Client: The target is a Fido domain-containing protein from the Terrabacteria group: MNLQEKKDYVLENLHFVPEEEKNLFDFNFVCVLTRNSVGMESGKRASLEEVVSIIRGYHVRVDETLKRSVYNHYKAYNMMLKFLNENKDKKLTEEFLKDLHAELTNGILDSGGLYRNVNIQIKGSMHTPCDYVKVYDRMKKYFYDVNHTDKSPIENAAYAHLQLAKIHPFLDGNGRLARLMLDFFLIKDGFVPISIPAKRRLEYFDLLEEFKVNKNSVPFENFIDELLNKEYDRMIEMINRYKK

The starting binder is a nanobody, numbered sequentially along its chain: QVQLQESGGGLVQAGGSLRLSCAASGNIFIIDEMGWYRQAPGKERELVASIDNFSRTKYADSVKGRFTISRDNAKNTVYLQMNSLKPEDTAVYYCAATEMKYGILSGGYPSYYQYWGQGTQVTVSS

This is the structural model for those sequences.
Amino acid sequence: MNLQEKKDYVLENLHFVPEEEKNLFDFNFVCVLTRNSVGMESGKRASLEEVVSIIRGYHVRVDETLKRSVYNHYKAYNMMLKFLNENKDKKLTEEFLKDLHAELTNGILDSGGLYRNVNIQIKGSMHTPCDYVKVYDRMKKYFYDVNHTDKSPIENAAYAHLQLAKIHPFLDGNGRLARLMLDFFLIKDGFVPISIPAKRRLEYFDLLEEFKVNKNSVPFENFIDELLNKEYDRMIEMINRYKK
Amino acid sequence: QVQLQESGGGLVQAGGSLRLSCAASGNIFIIDEMGWYRQAPGKERELVASIDNFSRTKYADSVKGRFTISRDNAKNTVYLQMNSLKPEDTAVYYCAATEMKYGILSGGYPSYYQYWGQGTQVTVSS
């Protein structure tokens, strides 16, 4: 099956899956997404079991900043899904993006939800993000472009991630926010969300660099397509356990 | 299903204190946030306080400094300590909880709390 056929199969057959199993699948997904995304840049990562315990409010022996980052990411993901459910036009707004950033960085960064007011350099990148005085105008164009696009759903979701990461509008948390924007636009267009695996970290950063330096989004688009296919295969496997 | 059971309501003189409890049972591992609402006669139901699994709290302005919400995760119980009670605090107090249903498969993205207790009366006499 191609991607569209997999998407259609899931939509048509999800009703075979018990509600409790759907809830467990969704909870497992957010835990995996949180584990993979929190610490992608730093390399400090909680285990999946630790992520589950943090979200459920159980005691864990994890660094306090990492623990808070894990919980914040879980809450930001839920905020994103709530926004997409409640807003029929599903338009990304500046206010909402800033609110997501504030949630991601709650109790960690004093400037949560505020664009940077200094110039920065991204570790390991040949690209220098724009002068901080240009951030507002670059983000204004970003919101217009992601909301008014002729790109395919995958192309636009990839762009939403890639361009946000390139502008780098905040002091910290841009990577986690960009990964949420990827999923925001996938869900907006009726696809499932995906998680970028921690084990593919170096490949992922190379794909971001290709866009930052050469404006070539195609490798990242192909990466997203692969991850979507894998996620749909997981869902189809679950459905087929109940379809008989 | 999640079931919520309130206790601790009653009659108290102005300036007094009460402690409300809300015990959650059933499929409790899916609970994301719990809180207290109140409804006075002829008024709309209003949020009093909320607490999430990470113990982050929110309070209505009318109760800040007087009320404290807390959570015992081991007992799946949320408490509302109400101090310096005023006649204006007279209401039915409802425990509420929301679950994580913000997934793509489970359907439904609730805007508000999905589970409610039956309520407990708090009456503050002057």

Consultant: All structures and effects here come from computation, not experiment.

Client: Do isoleucine in place of Tyr102 and tyrosine in place of Leu105, both in the binder's CDR3, reduce affinity?

Consultant: Yes, predicted affinity decreases, so the starting design remains the template. Tyr102 rests against the target's Asn78, while Leu105 nestles among its Leu14, Lys22, Phe25, Asp26 and Met235. Tyrosine may be too bulky there, but the variant cannot be placed reliably, and either replacement could be responsible.

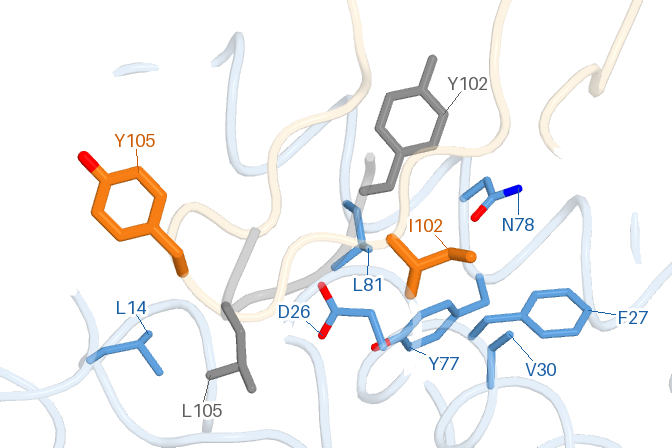
Isoleucine at 102 and tyrosine at 105 near the target's Leu14, Asp26 and Asn78, with old side chains gray, new ones orange and target residues blue. Each close-up shows one of several predicted models, with close polar atoms joined by dashes; the text goes by what most predictions agree on, which may be fewer bonds.

Client: I'm worried that valine in place of Met100 and glutamine in place of Ser106, in CDR3, might wreck binding. Should I be?

Consultant: No, binding is predicted to improve, and this variant becomes the template. Position 100 leaves the target's Phe27 and only grazes Asn78. Position 106 gives up hydrogen bonds to the target's Asp26 but reaches Leu14. The binder's Tyr102 gains hydrogen bonds to the target's Tyr74 and Asn78, so the loop may settle better, though neither replacement can be credited alone.

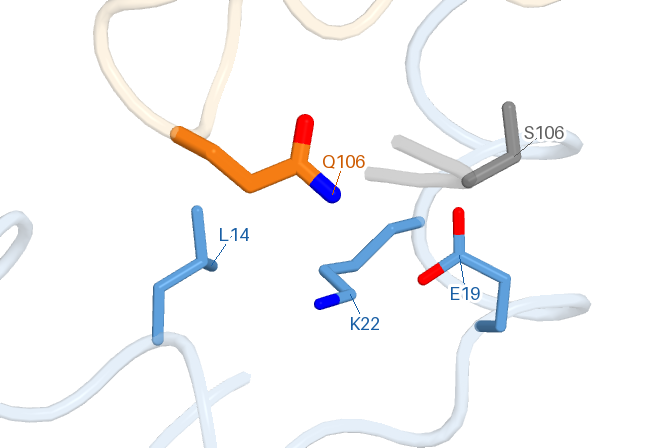
Glutamine at 106 near the target's Leu14, Glu19 and Lys22, with the old binder laid onto the new pose.

Client: Tell me whether tyrosine in place of Phe29, in CDR1, with methionine in place of Glu99, in CDR3, improves affinity.

Consultant: No, computed affinity drops. The ring at 29 moves from the target's Tyr58 to Asn23, and neither residue at 99 makes lasting contact. The binder's Asp52 also loses its hydrogen bond to the target's Tyr71, which may outweigh the packing gained elsewhere.

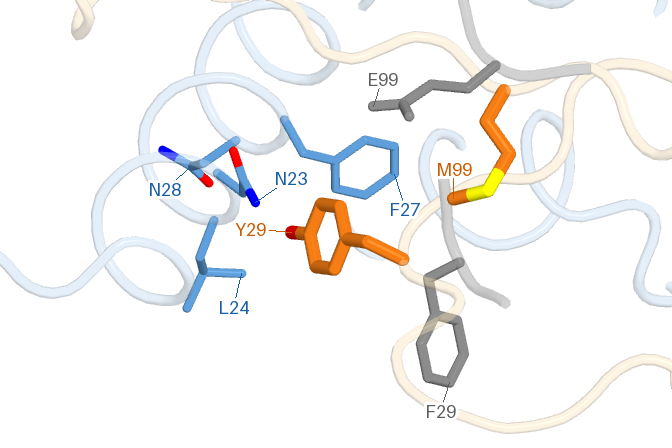
Tyrosine at 29 and methionine at 99 with the target's Asn23, Leu24 and Phe27, the old binder laid onto the new pose.

Client: Describe how the variant with leucine in place of Gly103, in CDR3, binds compared with the template.

Consultant: It is predicted to bind about as well, so the template stays. Glycine's backbone hydrogen bond to the target's Asp26 disappears, and leucine merely brushes Glu19 and Asp26. There seems to be room for a side chain, but little for a hydrophobic one to grip.

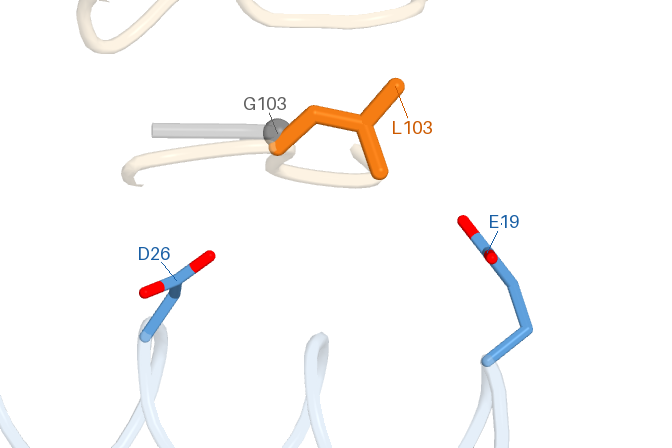
Leucine at 103 beside the target's Glu19 and Asp26.

Client: Does tyrosine in place of Asp52, in CDR2, weaken the interaction?

Consultant: Yes, the predicted interaction is far weaker. Asp52 sits against the target's Tyr71, hydrogen-bonds to it and forms a salt bridge with Lys75. The variant has no dependable pose, plausibly because a large neutral ring cannot stand in for a compact carboxylate.

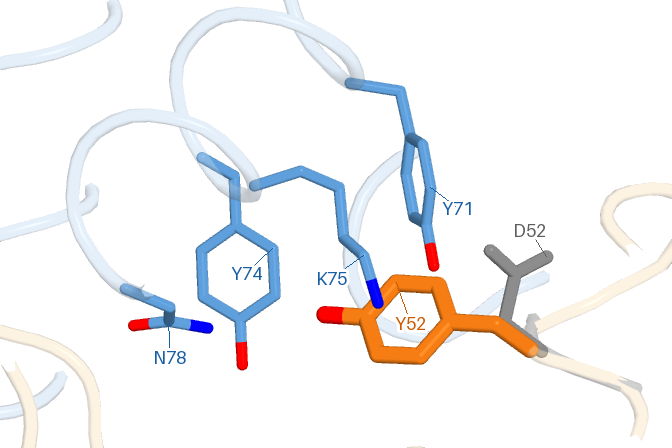
Tyrosine at 52, laid onto the earlier pose, near the target's Tyr71, Tyr74 and Lys75.

Client: Does threonine in place of the binder's Arg56, in CDR2, reduce affinity?

Consultant: Yes, modelled affinity decreases. Arginine forms a salt bridge with the target's Glu103, whereas threonine holds on to nothing consistently. It probably lacks both the reach and the charge.

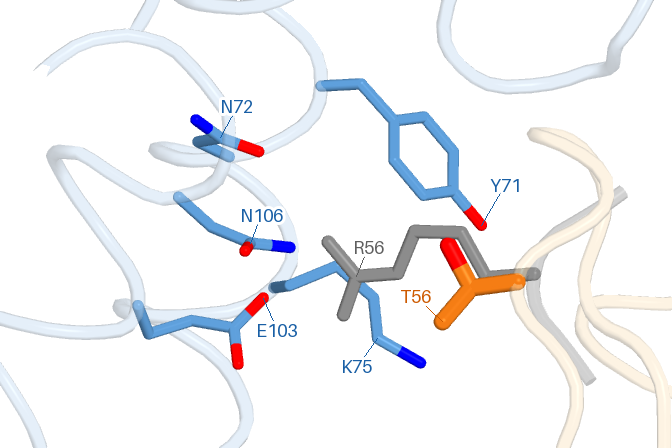
Threonine at 56 with the target's Tyr71, Asn72 and Glu103.

Client: Should I worry about phenylalanine in place of the binder's Asp52 together with lysine in place of its Arg56?

Consultant: Yes, binding is predicted to worsen greatly, and no convincing pose emerges. The original pair engages the target's Tyr71, Lys75 and Glu103. Lysine keeps the positive charge, but a ring at 52 could be enough to explain the loss, so this says little about lysine itself.

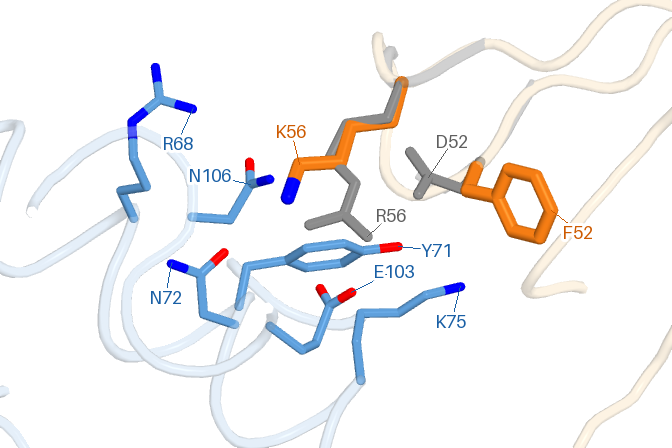
Phenylalanine at 52 and lysine at 56, laid onto the earlier pose, near the target's Tyr71, Lys75 and Glu103.

Client: Does phenylalanine in place of Ile30, in CDR1, improve affinity?

Consultant: Yes, predicted affinity improves, making this the new template. Isoleucine has no persistent partner, while phenylalanine lies against the target's Asn23 and Phe27. The binder's Phe29 also shifts from the target's Tyr58 to Phe27, and its Ile31 gains a backbone hydrogen bond to the target's Arg56. A small aromatic cluster seems to anchor the loop.

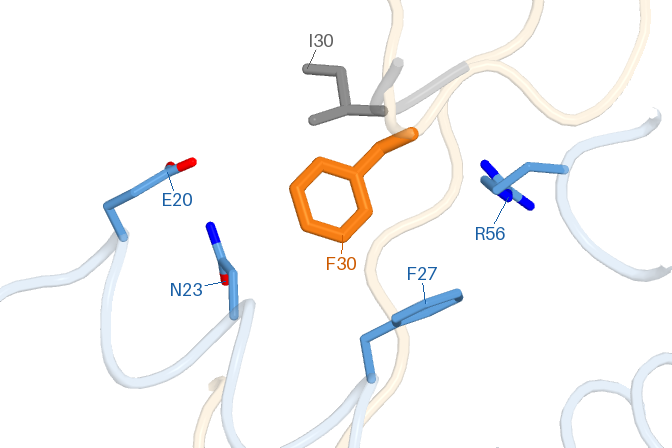
Phenylalanine at 30 near the target's Asn23, Phe27 and Arg56.

Client: How does the variant with phenylalanine in place of the binder's Arg56 compare with the template?

Consultant: It is expected to bind far more weakly. The ring preserves arginine's contact with the target's Tyr71 but cannot form the salt bridge to Glu103. That suggests packing alone is insufficient here, although the contacts don't fully explain so large a drop.

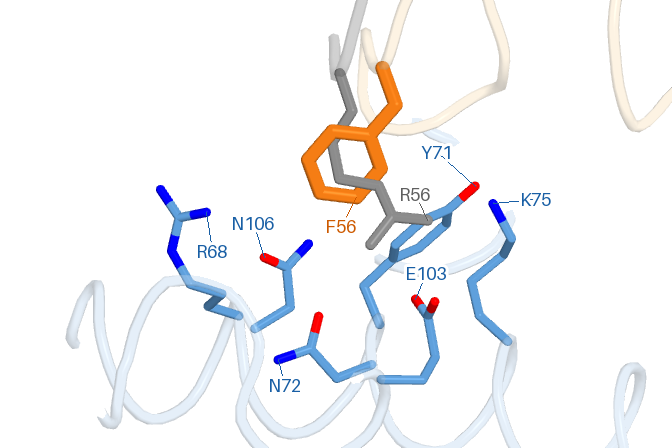
Phenylalanine at 56 near the target's Tyr71, Asn72 and Glu103.

Client: Do leucine in place of Phe30, in CDR1, and histidine in place of Tyr109, in CDR3, weaken the interaction?

Consultant: Yes, the computed interaction weakens. Leucine keeps the contacts with the target's Asn23 and Phe27 and adds Leu24. Histidine only skims the target's Asn85, where tyrosine sits snugly. Smaller side chains may fill these sites less well, but their effects can't be separated.

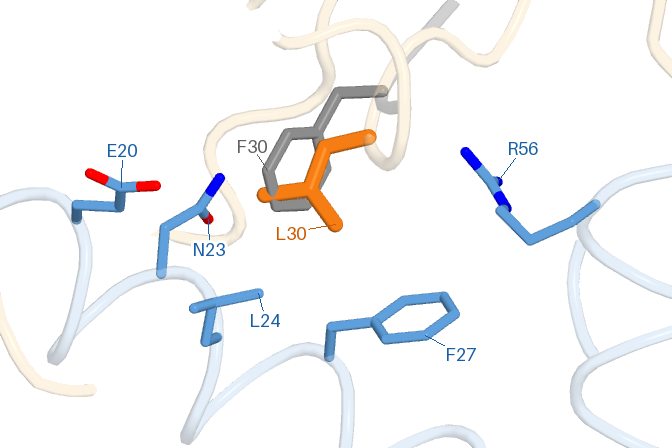
Leucine at 30 near the target's Asn23, Leu24 and Phe27.

Client: Does tyrosine in place of the binder's Arg56 reduce affinity?

Consultant: Yes, predicted affinity decreases. Tyrosine stays against the target's Tyr71 and hydrogen-bonds to its Arg68 and Asn72, which may be why it suffers less than phenylalanine. Like threonine and phenylalanine, though, it forfeits the salt bridge to the target's Glu103.

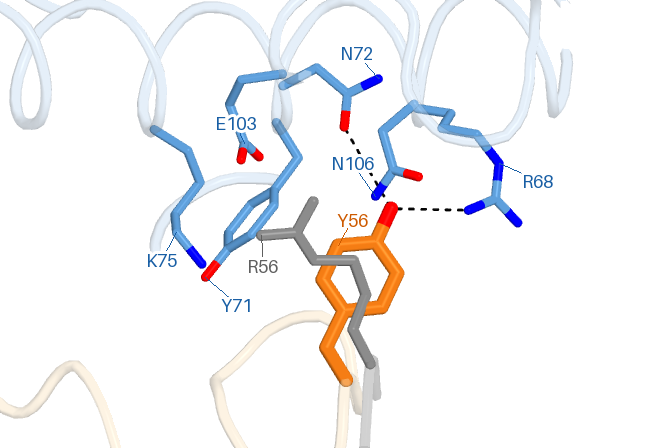
Tyrosine at 56 among the target's Arg68, Tyr71, Asn72 and Glu103.

Client: I'm worried about proline in place of Lys101 with histidine in place of Tyr102, in CDR3. Should I be?

Consultant: Yes, modelled binding worsens. The positions trade partners: proline takes over tyrosine's place against the target's Asn78 and Leu81, and histidine hydrogen-bonds to Asn23, lysine's former neighbor. The binder's Asp32 also exchanges the target's Arg56 and Tyr74 for Lys75 and Tyr71 as its polar partners. The loop appears to rearrange unfavorably, perhaps because proline restricts the backbone.

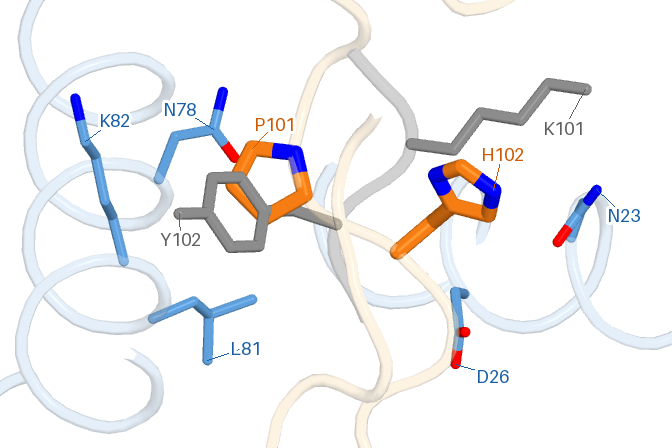
Proline at 101 and histidine at 102 near the target's Asn23, Asn78 and Leu81.

Client: Tell me whether phenylalanine in place of the binder's Tyr102, with leucine in place of its Gly103, improves affinity.

Consultant: Yes, computed affinity rises, and both replacements enter the template. Phenylalanine keeps tyrosine's contacts with the target's Asn78 and Leu81 and adds Val30, Tyr74 and Tyr77. Without a hydroxyl, the ring may sink further into this largely hydrophobic site. Leucine, like glycine, makes only glancing contact and was neutral on an earlier template, so phenylalanine is the likelier contributor, though it isn't tested alone.

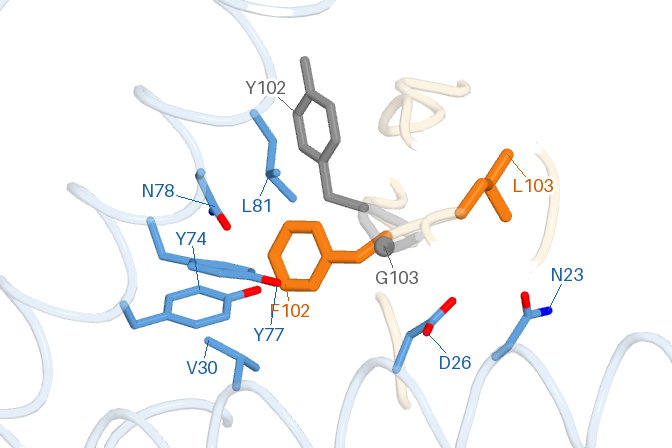
Phenylalanine at 102 and leucine at 103 with the target's Asp26, Val30, Tyr74, Tyr77 and Leu81.

Client: Describe how the variant with tryptophan in place of Asn53, in CDR2, binds compared with the template.

Consultant: It is predicted to bind far more weakly, with no trustworthy pose. Asn53 hydrogen-bonds to the backbone of the target's Ile55 and leans on the target's Arg56. So close to the target's main chain, there is probably no room for tryptophan.

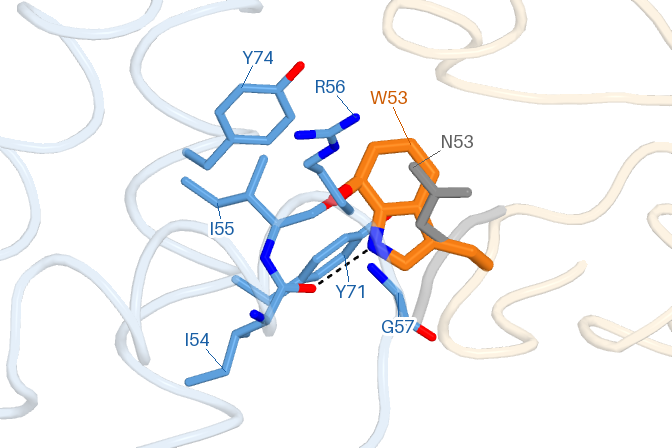
Tryptophan at 53 near the target's Ile55, Arg56 and Gly57.

Client: Does leucine in place of Pro110, in CDR3, weaken the interaction?

Consultant: No, the predicted interaction tightens, and this becomes the template. Leucine retains proline's contacts with the target's Leu81 and Asn85 and extends to Lys82. The binder's Leu105 also regains a backbone hydrogen bond to the target's Asp26. Wider coverage of the helix and a freer backbone may both help.

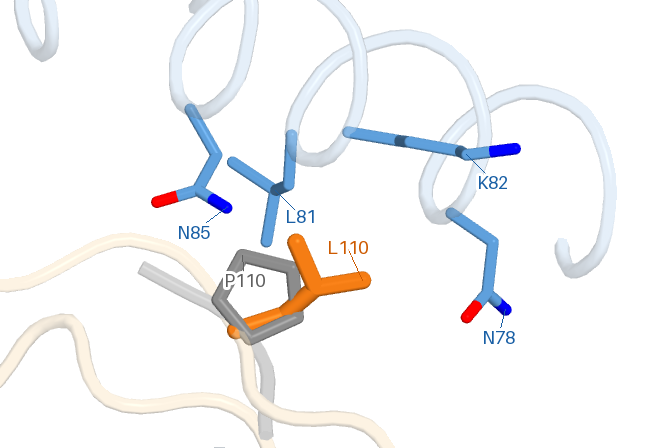
Leucine at 110 near the target's Leu81, Lys82 and Asn85.

Client: Do tyrosines in place of Asp32, in CDR1, and Asp52, in CDR2, reduce affinity?

Consultant: Yes, predicted affinity falls sharply, and the variant finds no reliable placement. Asp32 forms a salt bridge with the target's Arg56 and a hydrogen bond with Tyr74, while Asp52 hydrogen-bonds to the target's Tyr71. Tyrosine at 52 is already very damaging alone, so the effect at 32 remains uncertain.

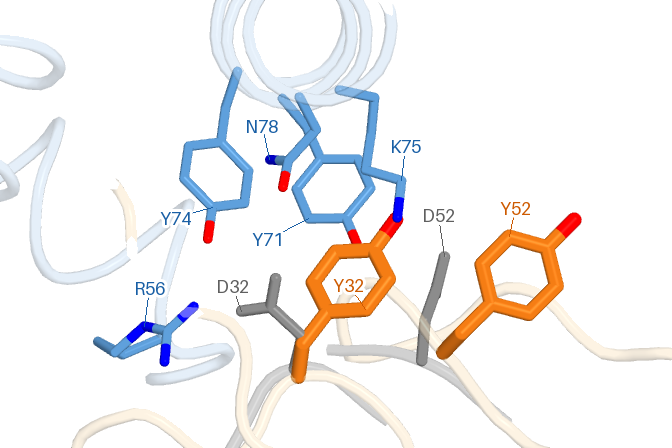
Tyrosines at 32 and 52, laid onto the earlier pose, near the target's Arg56, Tyr71 and Tyr74.

Client: Which design is best overall?

Consultant: The one carrying Phe30, Val100, Phe102, Leu103, Gln106 and Leu110. It is predicted to bind far better than the starting nanobody, with a confidently modelled interface: QVQLQESGGGLVQAGGSLRLSCAASGNIFFIDEMGWYRQAPGKERELVASIDNFSRTKYADSVKGRFTISRDNAKNTVYLQMNSLKPEDTAVYYCAATEVKFLILQGGYLSYYQYWGQGTQVTVSS

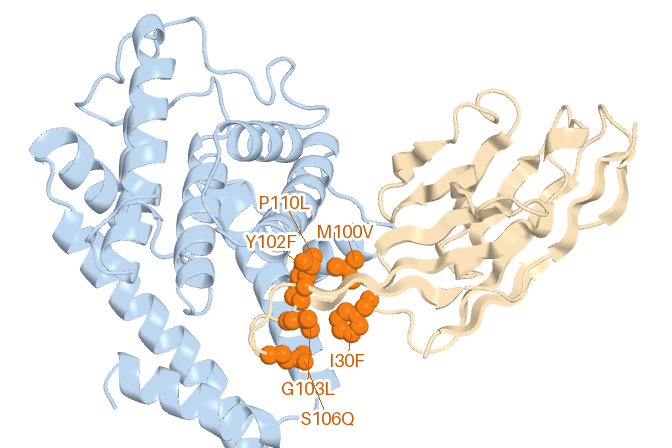
The final complex, with the target pale blue, the binder pale orange and side chains that differ from the start as orange spheres.

Client: What does this target want from a binder?

Consultant: The predictions favor hydrophobic coverage from CDR1 and CDR3. That means phenylalanines at 29 and 30 against the target's Phe27, phenylalanine at 102 among its Val30, Tyr74, Tyr77 and Leu81, and Tyr109 and Leu110 along its helix at Leu81 and Asn85. The binder's Ile104 and Leu105 add nonpolar contacts and backbone hydrogen bonds to the target's Asp26, while position 103 seems tolerant.

They also favor keeping the polar anchors: the binder's Asp32 with the target's Arg56 and Tyr74, its Asp52 with Tyr71, its Asn53 with the Ile55 backbone, and its Arg56 with Glu103. The clearest things to avoid are bulky rings at binder positions 52 and 53 and uncharged residues at 56. Changes to the binder's Leu105, Lys101 and Tyr109 also look unfavorable, but that evidence comes only from paired replacements.